Mutating a minibinder against DinB

The target is damage-inducible protein DinB from Actinomycetota.

Target sequence: MLNQEKLLLHMAWANQYVLSTLESLTDSDWQLRLTEDDWSIQELANHIVLASGGYAHRVSGIAVSSGLNQKMVIPLADLKKYCAQADEVLRLASHKPDQVDMYIRDGVEIGRSRSTIISQSIHHATEHRAQISDTLKVHGIRILDLDAIDLWAFSDIAGEINKVEV

Starting minibinder: SSPLSAEQLADLVNNVVAAAGGSRDDVTPEHIAFVARVFGLDEEETRQLVRALGFDEDDFREVLRLLQ

Backbone model:
């Protein structure tokens, strides 16, 4: 039976790749937006990390990035650390039996299966990494290639390639 | 590495208790190992956490075994 291990390992790697790529941005570049109604690069990067922290907390009770919000200036080293911790919690939680995890949102107690929360974390990070790429591209900043962080690229570095010369 | 500060240790203890479902009575070496792995604790830091939770040297050895 296939499991989510590879997807979670890929997510952790891809998240770190993107955060490291953003290290080269100037302070003004961090404020760039696709449109005025969209989040800035800073807000998108924060959202990936803090949302992963929220998903991790729902499935484990562990607090990784307490007291932070999407609009803060968070040092990139801290973002990398929080993201690695949250993604590792999600990976380790995926090894446990599925169950309904209870949490409170907007004053309402909500139950979701652990598998749904973990799966949502994978899709959520993927969507927002794409938004970062598009935002940079619209402003002529070509430092992030989504093909360099897809599952084919991940499979290559994991040593899964079986090449036959012709 | 440097010893954990009292604040760092309290935060880690709280995370172990949270991982156990919120009751200190339900904490096991597995919960301690889980937190130690997530936060990247070395052996000395892990020993501090084990002791702060009131666990003994046998429990500490079990935590190290789980971290292998």

All structures and binding outcomes here are computational predictions, and none has been measured.

1. Problem: What happens when the starting binder takes A18T in helix 1 and V38F in helix 2? Solution: Predicted affinity is lower. Binder A18 originally rests against target G61, and binder V38 against target Q85 and V89. The variant has no reliable bound pose. Larger side chains may crowd these spots, but the paired mutations cannot be judged separately.

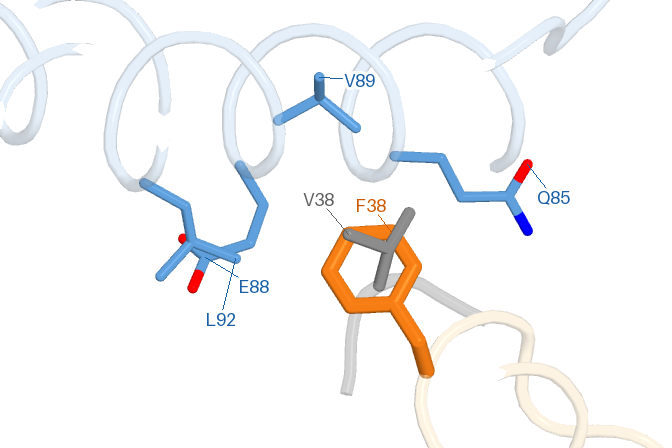
V38F is shown with the old side chain gray, the new one orange, and target Q85, E88, V89 and L92 blue. Dashes in these pictures mark polar contacts in a single prediction; the text goes by what most predictions agree on, which may be fewer bonds.

2. Problem: How does F39T, in helix 2, compare with the start? Solution: It is predicted to impair binding. The binder's F39 ring lies against target I62 and Q85, and with threonine the binder cannot be placed confidently. Threonine is probably too short to span those two residues.

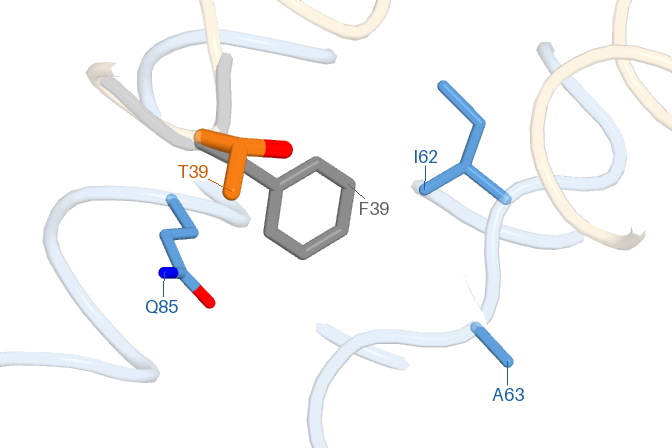
F39T is shown with target I62, A63 and Q85.

3. Problem: What does N15S, in helix 1, do to the starting design? Solution: Predicted binding is reduced. Binder N15 touches target I62 and hydrogen-bonds to the backbone of target A63. Serine yields no dependable pose; although polar, it may lack the reach to make that bond.

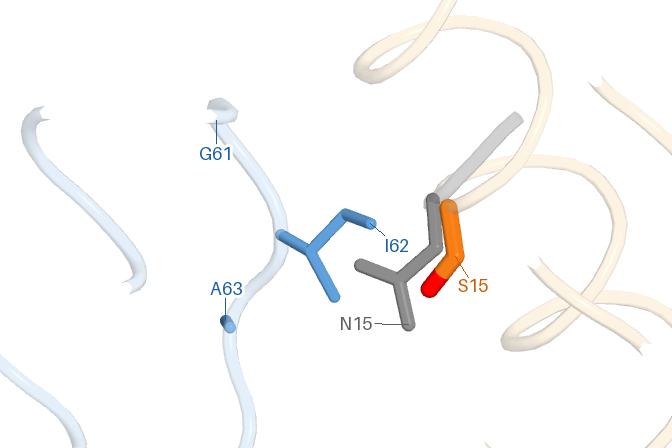
N15S appears beside target G61, I62 and A63.

4. Problem: How do V35L and V38W, both in helix 2, fare together? Solution: The pair is computed to be unfavorable. Binder V35 only grazes target I62, while binder V38 sits against target Q85 and V89. No convincing complex emerges. Tryptophan may be too bulky for that helical surface, though leucine could also contribute.

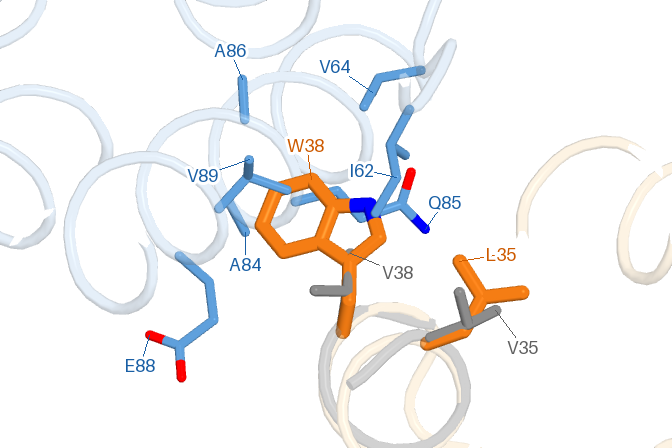
V35L and V38W are drawn with target residues including I62, Q85 and V89.

5. Problem: What follows from N15L, which swaps the binder's amide for a nonpolar group of similar size? Solution: Predicted affinity is lower, so the start remains the working design. Leucine's side chain cannot hydrogen-bond to target A63, and the pose is uncertain. Together with serine, this suggests that both reach and polarity matter here.

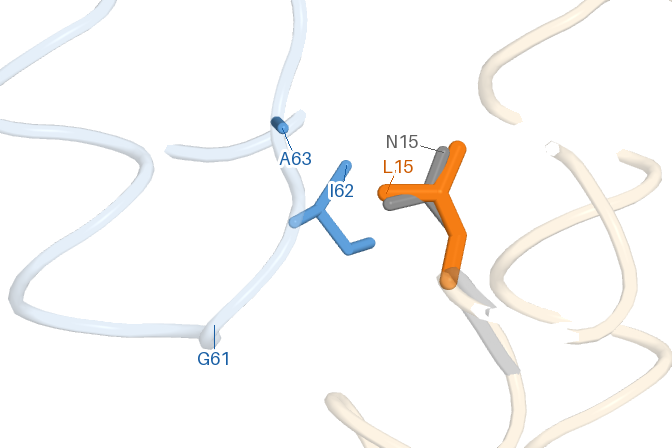
N15L is shown near target G61, I62 and A63.

6. Problem: What is the effect of A19N in helix 1? Solution: Predicted binding is improved, and A19N enters the working design. Alanine hardly reaches target S60, whereas asparagine hydrogen-bonds to its backbone and leans on target I62. Binder F34 also gains contacts with target V89 and K96. An amide suits exposed backbone, and this added anchor may help seat both helices.

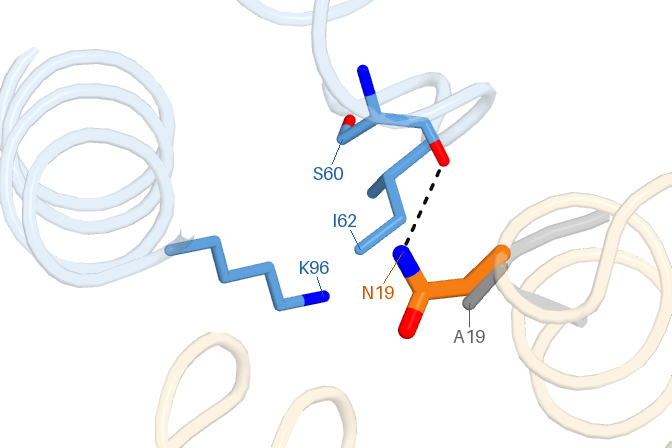
A19N is shown with target S60, I62 and K96.

7. Problem: With N19 in place, how does the binder respond to F39L in helix 2 and Q68S at its C-terminus? Solution: Predicted affinity is much lower. In the working design, F39 contacts target I62, V64 and Q85, while binder Q68 has no stable partner. The variant lacks a trustworthy pose. Losing the ring is the likelier cause, although this round does not isolate it.

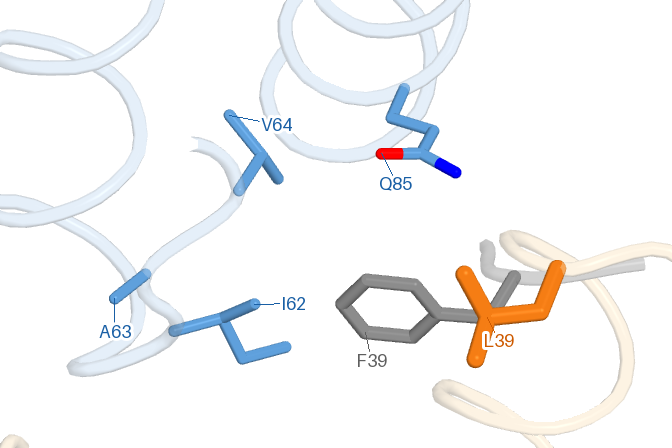
F39L appears with target I62, A63, V64 and Q85.

8. Problem: What does V38Y alone do to the working design? Solution: It is computed to be strongly unfavorable. The compact valine fits against target Q85 and V89, but tyrosine leaves the binder without a reliable placement. There may be too little room for a ring against this target helix.

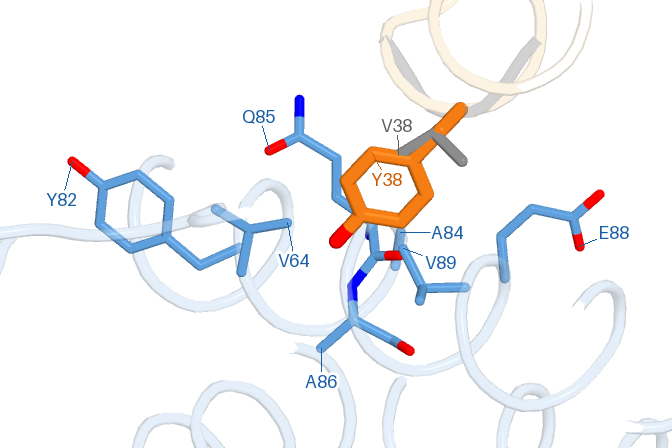
V38Y is drawn among target residues including Q85, E88 and V89.

9. Problem: What if V38Y comes with N15Q in helix 1? Solution: Predicted binding is greatly reduced, and both mutations are dropped. Glutamine keeps the amide, but its extra length could misalign the bond to target A63. No credible pose is available to check this, and V38Y already causes a large predicted loss alone.

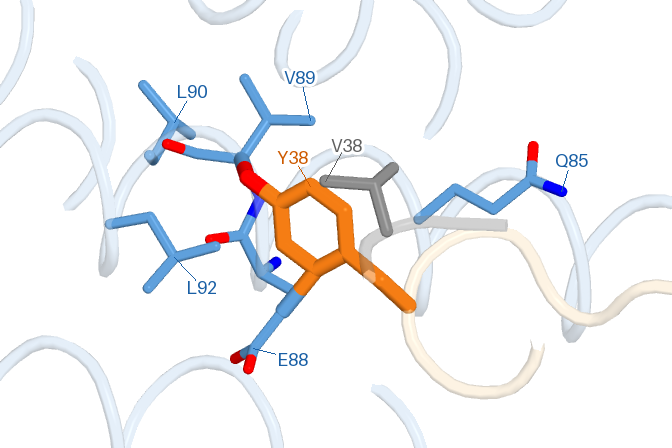
V38Y is shown with target Q85, E88, V89, L90 and L92.

10. Problem: How does R37H, in helix 2, affect the working design? Solution: Predicted affinity is higher, and R37H is kept alongside A19N. Arginine lies against target L92, whereas histidine contacts target E88 and hydrogen-bonds to it. The shorter, more rigid side chain may present a donor to that carboxylate more readily.

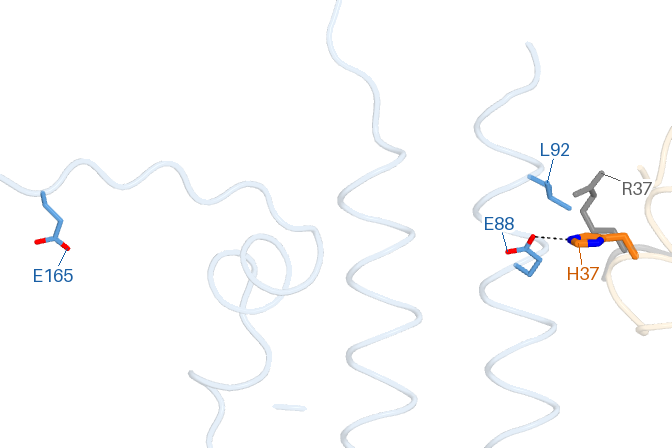
R37H appears with target E88, L92 and E165.

11. Problem: What comes of combining A18L and N19D in helix 1? Solution: The pair is predicted to impair binding severely. The binder adopts a different pose, in which its L18 lacks alanine's contact with target G61. Binder D19 trades target S60 and I62 for a hydrogen bond to target H57 and contact with target A63. Added bulk at 18 or loss of the amide donor at 19 could be responsible.

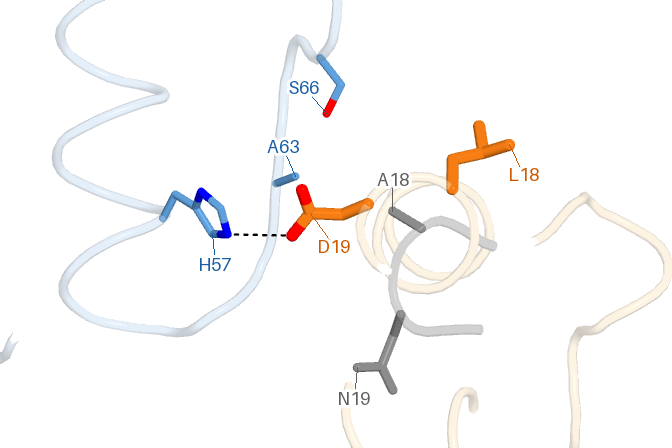
A18L and N19D are shown with target H57, A63 and S66.

12. Problem: How does the working design fare with F34V in helix 2? Solution: Predicted affinity is far lower. Binder F34 reaches target I62, V89, L92 and K96, a largely nonpolar patch. The variant has no well-defined pose, plausibly because valine leaves much of that patch uncovered.

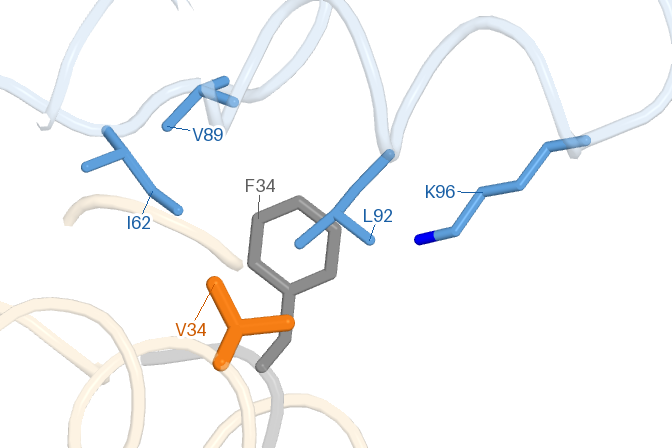
F34V is drawn with target I62, V89, L92 and K96.

13. Problem: What does N19I do in helix 1? Solution: Predicted binding is sharply reduced. Isoleucine loses the hydrogen bond to target S60 and only brushes target S60, I62 and K96. The pose shifts, separating binder F34 from target V89 and K96, and binder V35 from target I62. This branched side chain seems to give up a polar anchor without supplying enough packing in return.

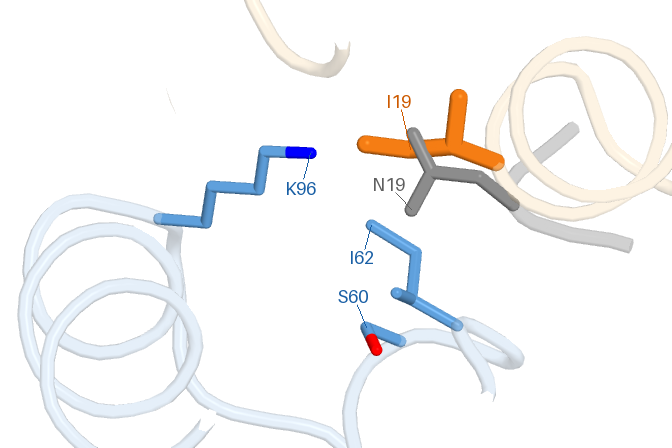
N19I appears beside target S60, I62 and K96.

14. Problem: What is the result of F34Y with V38L, both in helix 2? Solution: The combination is computed to be highly unfavorable. No reliable pose remains to preserve binder F34's nonpolar contacts or binder V38's fit against target Q85 and V89. A buried hydroxyl at 34 or crowding at 38 might explain this, but neither is tested alone.

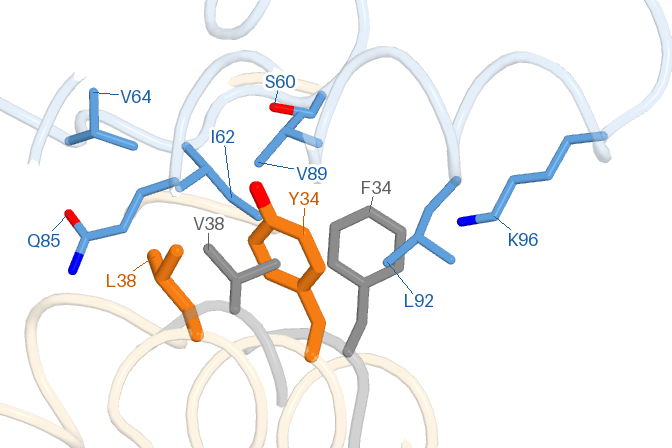
F34Y and V38L are shown with target residues including I62, Q85, V89 and L92.

15. Problem: What happens when N19W in helix 1 accompanies F34V in helix 2? Solution: Predicted affinity is much higher, and both join H37 in the working design. Binder W19 gives up asparagine's bond to target S60 but spreads across target S60, I62, L92, A93 and K96, and its own backbone hydrogen-bonds to that lysine. Binder V34 just skims target L92, and binder V35 loses contact with target I62. Since F34V alone is strongly disfavored, tryptophan probably takes over much of the patch that the phenyl ring covered. Valine may make room for it, but N19W is never tested alone.

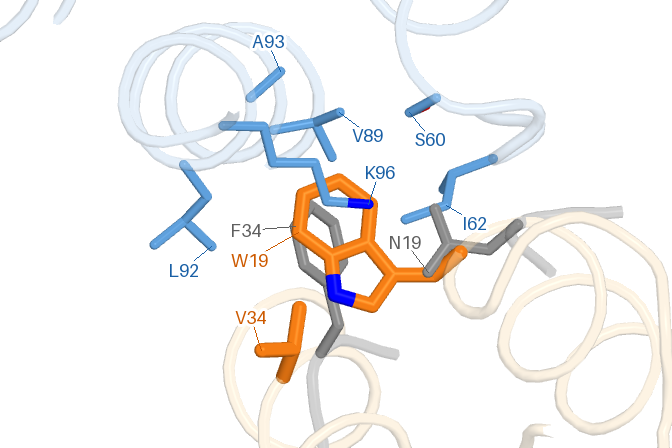
N19W and F34V are drawn with target S60, I62, V89, L92, A93 and K96.

16. Problem: How does this working design respond to F39H in helix 2? Solution: Predicted binding is greatly reduced. Histidine touches target V64 instead of phenylalanine's partners, target I62 and Q85. A smaller, more polar ring appears less suited to bridging them.

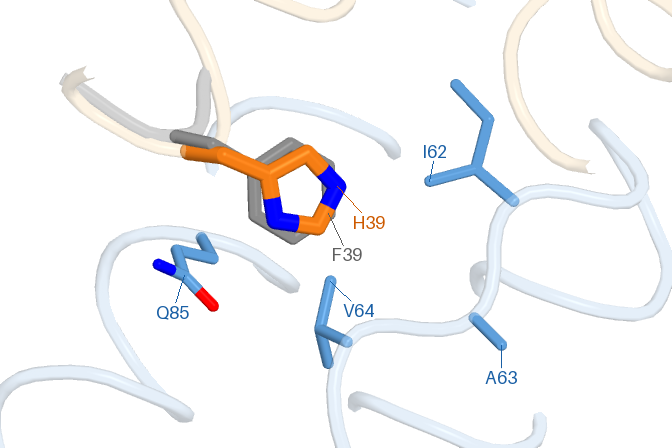
F39H is shown with target I62, A63, V64 and Q85.

17. Problem: What about F39Y, which adds a hydroxyl to the binder's ring? Solution: Predicted affinity is far lower. Tyrosine retains contact with target Q85 and hydrogen-bonds to the backbone of target A63, but no longer rests on target I62. The new bond apparently fails to repay the lost nonpolar packing.

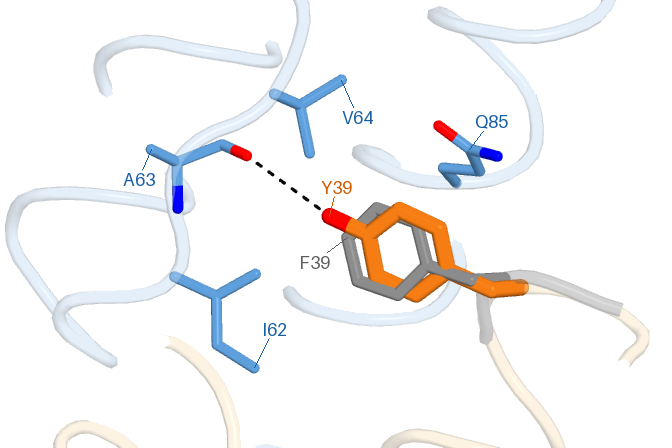
F39Y appears with target I62, A63, V64 and Q85.

18. Problem: How does F39I, a branched nonpolar replacement, fare? Solution: It is predicted to impair binding greatly, so the binder keeps F39. Isoleucine's backbone hydrogen-bonds to target Q85, but the packing against target I62 and Q85 is gone. Hydrophobicity without the ring's shape and reach seems insufficient.

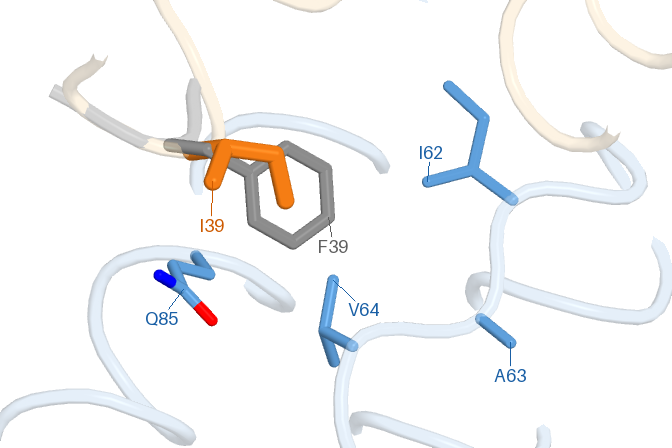
F39I is drawn beside target I62, A63, V64 and Q85.

The best design comes from round 15. It differs from the start by A19W, F34V and R37H, and its predicted affinity is much higher, with a confidently modelled interface.

Final minibinder: SSPLSAEQLADLVNNVVAWAGGSRDDVTPEHIAVVAHVFGLDEEETRQLVRALGFDEDDFREVLRLLQ

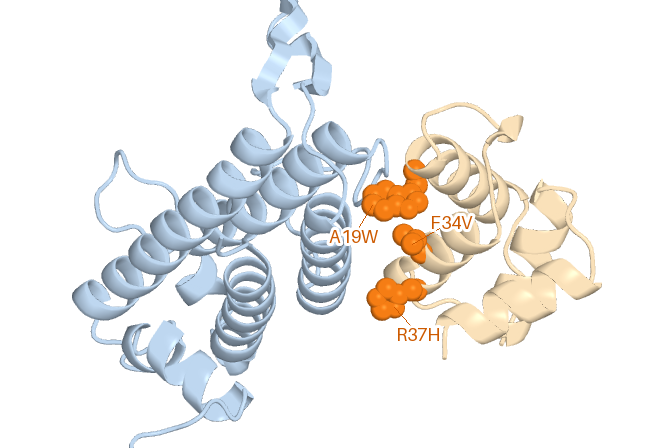
The final complex has the target in pale blue and the binder in pale orange, with side chains that differ from the start as orange spheres.

The predictions favor a binder that covers both the target loop around I62 and the target helix from Q85 to A93. On binder helix 1, they favor the N15 amide for bonding to the target A63 backbone, and a broad W19 ring reaching target I62, L92, A93 and K96, paired with a small valine at binder position 34. Binder A18 fits against target G61, though larger residues there are tested only in pairs. On helix 2, they favor H37 for its hydrogen bond to target E88, compact V38 against target Q85 and V89, and the plain phenyl ring of F39 bridging target I62 and Q85.

On the binder, the predictions argue against shortening N15 or making it nonpolar, placing isoleucine at 19, shrinking F34 without W19, adding bulk at 38, and every tested replacement of F39. They also suggest that a new hydrogen bond need not make up for lost packing on target I62.